Student: The target is the E9imm peptide from Actinomycetes: MLDITRAELIELVRRVMAADEDTDTYLQLLDTRTPHPAIADLIFHPPIELRDASAEQIVDAALSYRPIVL

The starting antibody Fv is: VH: EVQLLESGGGLVQPGGSLRLSCAASGFTFSYQDMSWVRQAPGKGLEWVSAIYGNGGSTYYADSVKGRFTISRDNSKNTLYLQMNSLRAEDTAVYYCAKGYRPSYGFKFWGQGTLVTVSS VL: DIQMTQSPSSLSASVGDRVTITCRASQSIDYYLNWYQQKPGKAPKLLIYAADKLRSGVPSRFSGSGSGTDFTLTISSLQPEDFATYYCQQGYNNSYTFGQGTKVEIK

Structure prediction before any mutation:
Amino acid sequence: MLDITRAELIELVRRVMAADEDTDTYLQLLDTRTPHPAIADLIFHPPIELRDASAEQIVDAALSYRPIVL
Amino acid sequence: EVQLLESGGGLVQPGGSLRLSCAASGFTFSYQDMSWVRQAPGKGLEWVSAIYGNGGSTYYADSVKGRFTISRDNSKNTLYLQMNSLRAEDTAVYYCAKGYRPSYGFKFWGQGTLVTVSS
Amino acid sequence: DIQMTQSPSSLSASVGDRVTITCRASQSIDYYLNWYQQKPGKAPKLLIYAADKLRSGVPSRFSGSGSGTDFTLTISSLQPEDFATYYCQQGYNNSYTFGQGTKVEIK
């Protein structure tokens, strides 16, 4: 995993959340730098426990994600 | 660049069925919610249906619930609208549309495909 | 579905006039209100998102205001190219309903 700070991830999420701009590169970066399988869904359609979550809370959820191993 | 291209419109009798497609390119399709929006000739815009990027959740206007089904195939970058039990009031140009963030409106629109429901 | 009601349905104005269009939601939509311009034969163009945020490349004579249920689009000095129909649209929930439209005609 490439070296990226929590603060940098938070800024990427803030950009995705804030403006009508092309955020595809930011989402790709978030997708590759966190274990979460669906980062766009987490940001745009968060589960109820993350409703109104800050960018910090979204990043921490993305970083702490644990896939179900079968 | 973002491109959206609708197809599958045509003339159909009341009670008939039609499937629309929207071919998408220039962005990561699975990141983006997609919507269908229609406009009857000389009338205003009507949102028809939306689908989540990869979540499978779907939403419909009351006017089409139970008759229309939105779907997507992310491996083919294609959005679909299956329209059943068509009525004269479904006659419209149908657009596929998206924005960068779902709640902030639709920045990108296709050229539209005409559906005519007439005896 | 959240109902969106625009007023007026149409208006006529002269170049240079200040034009105001209102949009009312049937329930609170917070600030999730978008404005579009549509010219005949063209797809709609997004002007304003999140009630008051101007899309890049849209002239600064366009502005939006409001929150909750009542929203306003203002054109501070109407230009000949502003002849169009304007739509509001809510982005609050997953049923992105439009207003019925306001046709702006230039005298």

Tutor: All structures here, and all verdicts on whether a change strengthens, weakens or maintains binding, come from computation rather than measurement.

Student: Numbering each chain sequentially, what does T28L do in the heavy chain (HC)?

Tutor: It is expected to hurt badly. HC Thr28, in CDR-H1, hydrogen-bonds to target Asp24 and Gln28. Leucine has no hydroxyl to offer these polar residues, which may contribute, but the candidate cannot be placed reliably on the target, so the cause is uncertain. The starting sequence remains the working design.

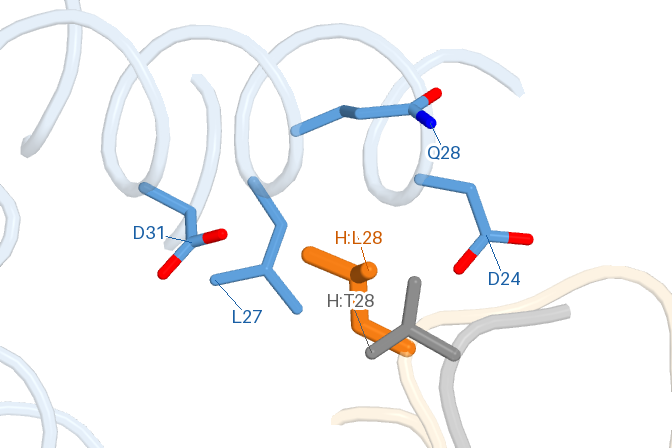
HC T28L is shown with target Asp24, Leu27, Gln28 and Asp31, the old side chain in gray, the new in orange and target residues in blue. Dashes in these pictures mark polar contacts in a single prediction; a bond that most other predictions lack is treated as absent in the text.

Student: What about HC T28L together with S30R and Q32H?

Tutor: That combination is expected to help, and becomes the working design. HC Leu28 keeps the backbone hydrogen bond to target Asp24 and rests against Asp24 and Gln28. HC His32 adds a hydrogen bond to Asp24, where glutamine only grazed target Leu27. HC Arg30 just reaches target Gln28. Since leucine alone fares poorly, one or both companions apparently make the difference.

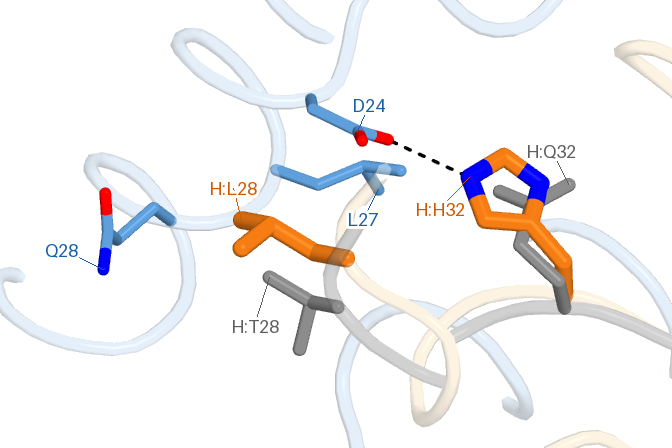
HC T28L and Q32H appear beside target Asp24, Leu27 and Gln28.

Student: Suppose we make HC R30N and Y31L, plus Y92F in the light chain (LC).

Tutor: Expect that to hurt. HC Tyr31 lies against target Leu27, Gln28, Asp31 and Ala40 and hydrogen-bonds to Asp31, while leucine retains only Leu27. The other two changes remove faint contacts with target Gln28 and Arg51. Losing HC Tyr31 is the likeliest cause, though this candidate cannot isolate it.

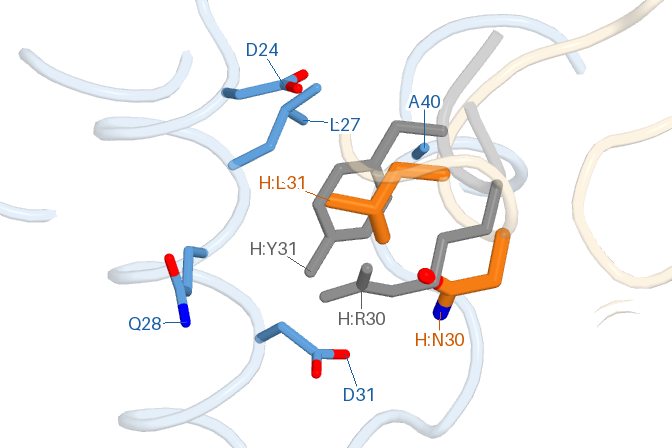
HC Y31L and R30N are drawn with target Leu27, Gln28, Asp31 and Ala40.

Student: And HC R30K alone?

Tutor: Predicted binding is essentially unchanged, so arginine stays. It brushes target Gln28, whereas lysine brushes target Asp31. Both are long and positively charged, and seem about equally suited to this edge of the site.

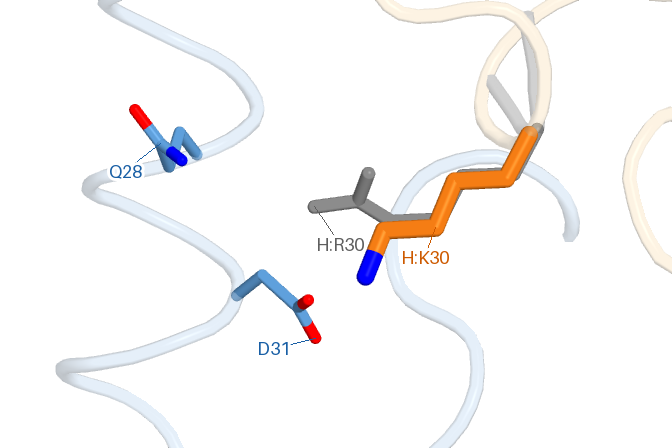
HC R30K is shown near target Gln28 and Asp31.

Student: How do HC D33H and Y52F fare with LC Y92L?

Tutor: Together they are expected to hurt. HC His33 touches and hydrogen-bonds to target His45, as aspartate does. In CDR-H2, HC Phe52 lies against target Asp41 and His45 but lacks the hydroxyl for tyrosine's bond to His45. HC Asn54 also loses its bond to target Asp41, and LC Leu92 makes no lasting contact. The missing hydrogen bonds may explain the decline.

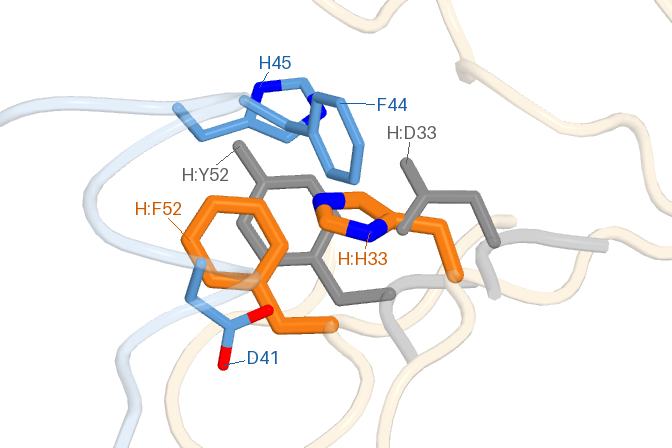
HC Y52F and D33H appear with target Asp41, Phe44 and His45.

Student: What happens with HC N54S and LC Y49V?

Tutor: The pair is expected to help, and both enter the working design. HC Asn54 hydrogen-bonds to target Asp41; the shorter serine does too, and adds a backbone bond. LC Val49 gives up the framework tyrosine's faint contacts with target Ala18 and Asp20, while nearby LC Arg55 gains a salt bridge to Asp20. Either gain could outweigh the contacts CDR-H3 loses with target Ala19.

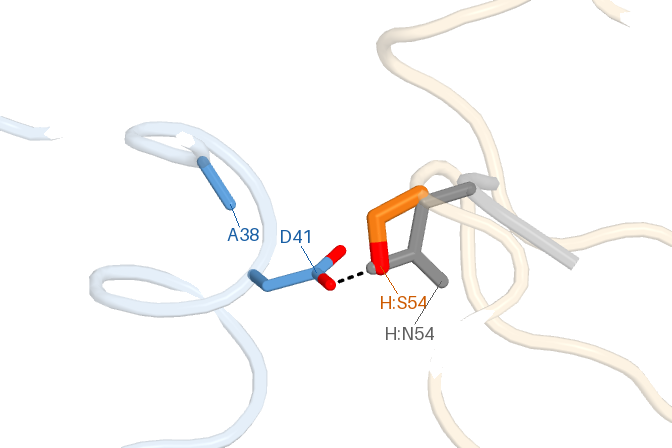
HC N54S is drawn beside target Ala38 and Asp41.

Student: Next, consider HC R30Y, Y31E and Y100S.

Tutor: These are expected to hurt severely, and no dependable bound arrangement emerges. In the working design, HC Tyr100 of CDR-H3 covers target Asp20, Glu21 and Asp22, which serine is probably too small to do. Glutamate at HC 31 would put negative charge near target Asp31 just as HC Arg30's positive charge disappears. These explanations remain guesses.

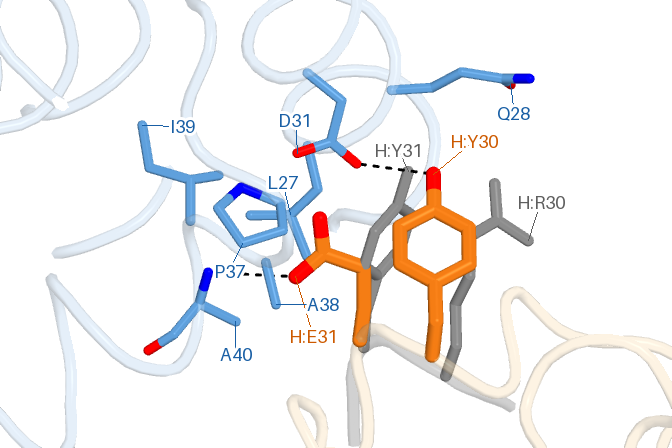
HC Y31E and R30Y are shown with target Leu27, Gln28, Asp31 and Ala40.

Student: What about HC G53Y with LC R55Y?

Tutor: The prediction is that they hurt a great deal. HC Tyr53 gains contact with target Ala40 and Asp41, including a hydrogen bond to Asp41, but HC Tyr31 and Tyr52 lose their respective contacts with those residues. LC Tyr55 gives up the salt bridge to target Asp20 and only skims Ala19. Crowding, the lost charge pair or both could be responsible.

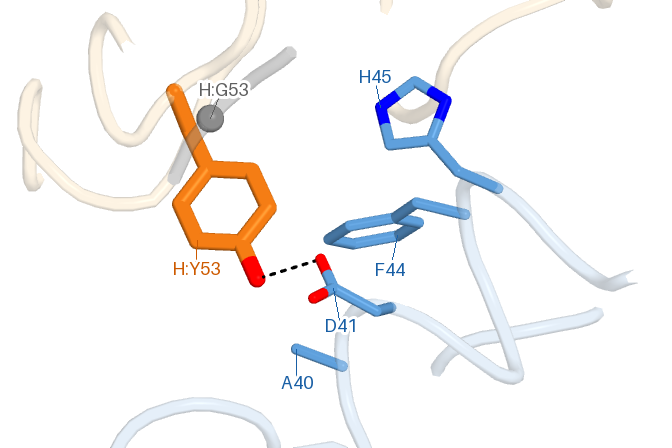
HC G53Y appears among target Ala40, Asp41, Phe44 and His45.

Student: And HC R30Y, D33G and Y52E?

Tutor: This candidate is expected to hurt heavily. Both hydrogen bonds to target His45, from HC Asp33 and Tyr52, vanish. Glycine removes one negative charge near target Asp41, but HC Glu52 introduces another, and HC Tyr30 finds no stable partner. The loosened hold on His45 is a plausible cause.

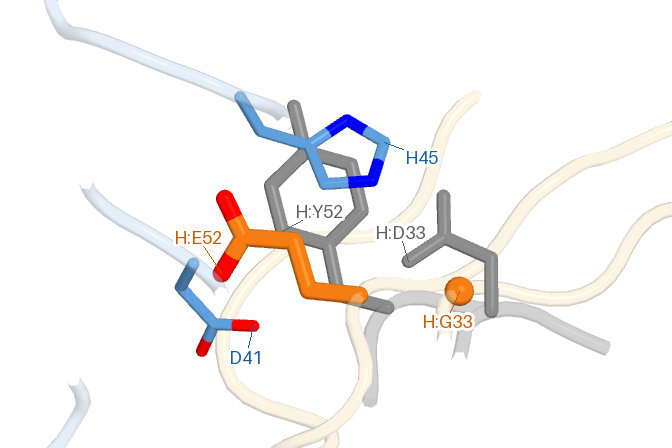
HC Y52E and D33G are drawn with target Asp41 and His45.

Student: What does HC P102L do by itself?

Tutor: It is expected to hurt. HC Pro102, in CDR-H3, sits against target Phe44 and His45, whereas leucine hardly reaches His45 and loses Phe44. Proline's compact ring probably fits these aromatic side chains while holding the loop in shape, which a larger greasy residue need not do.

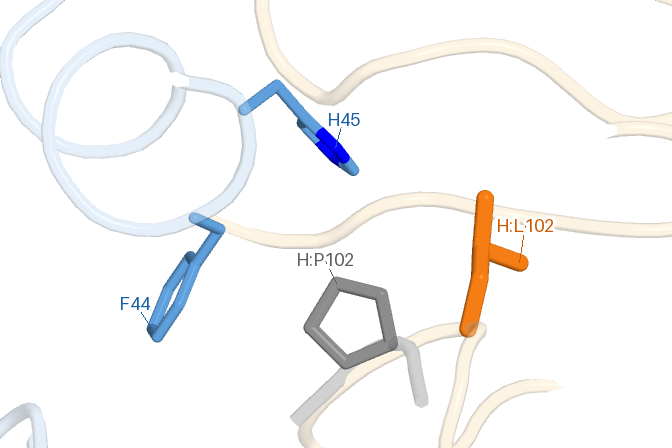
HC P102L is shown next to target Phe44 and His45.

Student: How about HC G53A?

Tutor: Alanine is expected to help, and joins the working design. Glycine only grazes target Asp41, but HC Ala53 forms a backbone hydrogen bond to it, although HC Tyr31 loses contact with target Ala40. A methyl group cannot make that bond itself, so it presumably steadies the loop in a suitable shape.

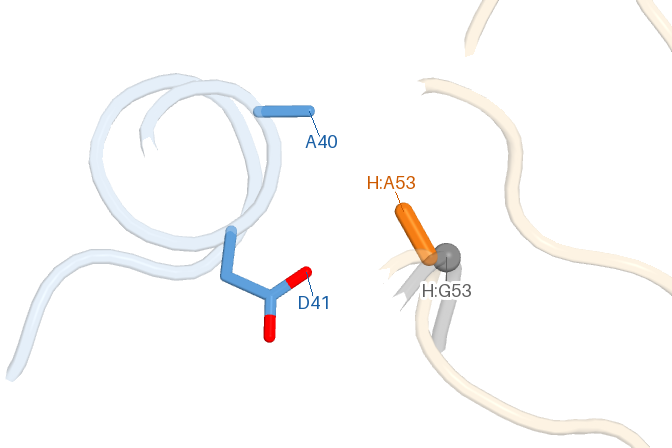
HC G53A appears beside target Ala40 and Asp41.

Student: What if HC Y31L is made alone?

Tutor: On its own, it is expected to hurt. Leucine still touches target Leu27 and Asp31, but loses Gln28 and the hydrogen bond to Asp31. This stretch of helix mixes greasy and polar side chains, so it seems to favor tyrosine's broad ring and hydroxyl.

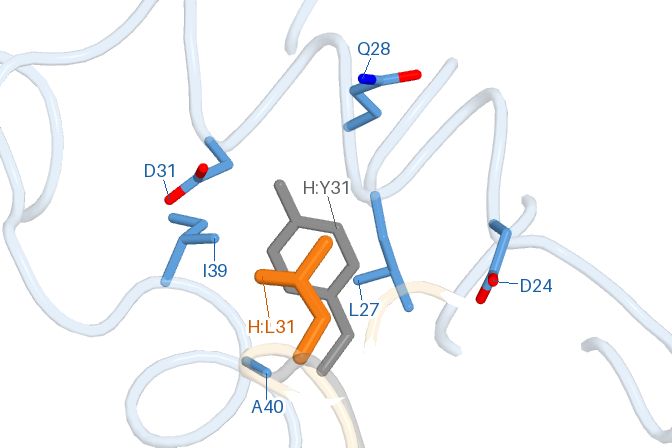
HC Y31L is drawn with target Leu27, Gln28 and Asp31.

Student: Now take HC R101Y with LC N94P.

Tutor: Those are expected to hurt substantially. HC Arg101 lies against target Phe44 and hydrogen-bonds to the backbone of Met17. Tyrosine touches both but loses the bond, and neighboring HC Tyr100 loses target Asp20, Glu21 and Asp22. Arginine may therefore anchor CDR-H3. However, LC Pro94 drops a faint contact with target His45 and could distort its own loop, so the blame may be shared.

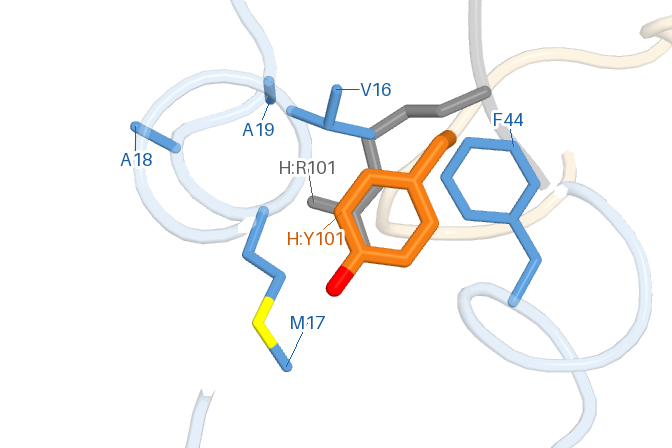
HC R101Y is shown with target Met17, Ala19 and Phe44.

Student: Does HC F27Y matter?

Tutor: It is expected to be about neutral, and phenylalanine stays. Either ring only brushes target Asp24, and the added hydroxyl finds no partner on the target.

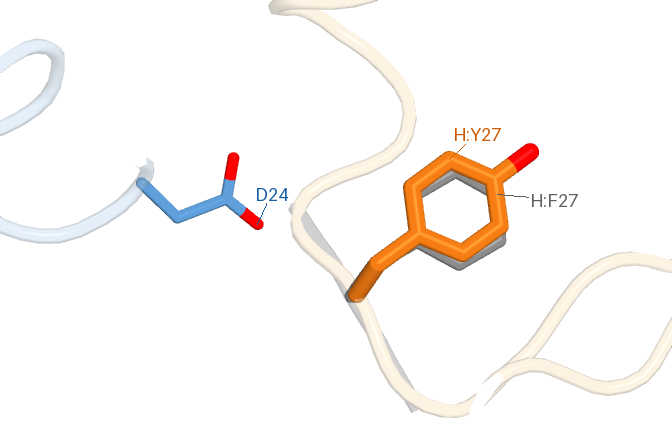
HC F27Y appears near target Asp24.

Student: And HC R30S with Y52R?

Tutor: That pairing is expected to hurt. In the current working design, HC Arg30 forms a salt bridge with target Asp31, which serine loses. HC Arg52 still touches target Asp41 and His45, but loses the hydrogen bond to His45 and gains no salt bridge to Asp41. Either loss could matter.

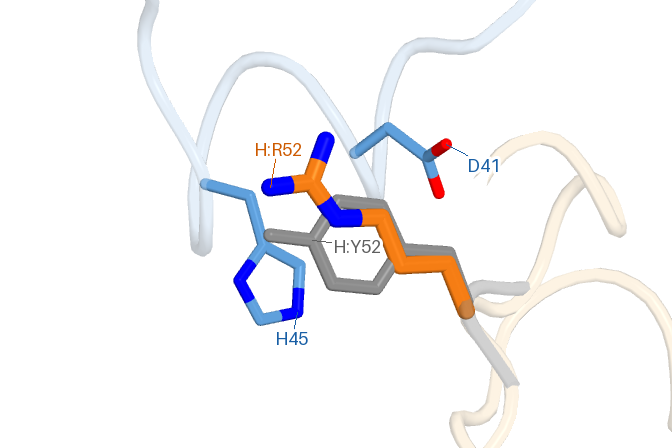
HC Y52R is drawn with target Asp41 and His45.

Student: Which design comes out best overall?

Tutor: The one carrying HC T28L, S30R, Q32H, G53A and N54S with LC Y49V. It is predicted to bind far better than the start, with a confidently modelled interface: VH: EVQLLESGGGLVQPGGSLRLSCAASGFLFRYHDMSWVRQAPGKGLEWVSAIYASGGSTYYADSVKGRFTISRDNSKNTLYLQMNSLRAEDTAVYYCAKGYRPSYGFKFWGQGTLVTVSS VL: DIQMTQSPSSLSASVGDRVTITCRASQSIDYYLNWYQQKPGKAPKLLIVAADKLRSGVPSRFSGSGSGTDFTLTISSLQPEDFATYYCQQGYNNSYTFGQGTKVEIK

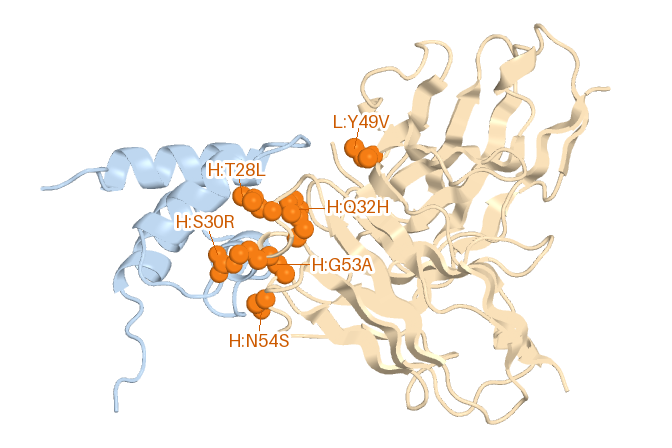
The final complex shows the target in pale blue, the binder in pale orange and side chains differing from the start as orange spheres.

Student: So what does this target want from a binder?

Tutor: The predictions favor hydrogen-bond donors and well-placed positive charges facing its acidic residues. Along the helix bearing target Asp24 and Asp31, they favor tyrosine at HC 31 and arginine at HC 30, where lysine also serves in the one comparison available. Leucine at HC 28 is favored only in company with HC Arg30 and His32.

Target Asp41 suits small residues at HC 53 and 54 that present their backbone, namely alanine and serine. Target His45 takes hydrogen bonds from HC Asp33 and Tyr52. In CDR-H3, the models favor Tyr100 over target Asp20 to Asp22, Arg101 bonding to the target's Met17 backbone, and Pro102 against target Phe44. LC Arg55 pairs with target Asp20.

The clearest things to avoid are leucine at HC 31 or 102, and at HC 28 by itself. On less direct evidence from combined changes, the predictions also discourage adding acids near target aspartates, putting bulk at HC 53, and replacing HC Tyr52, HC Arg101 or LC Arg55.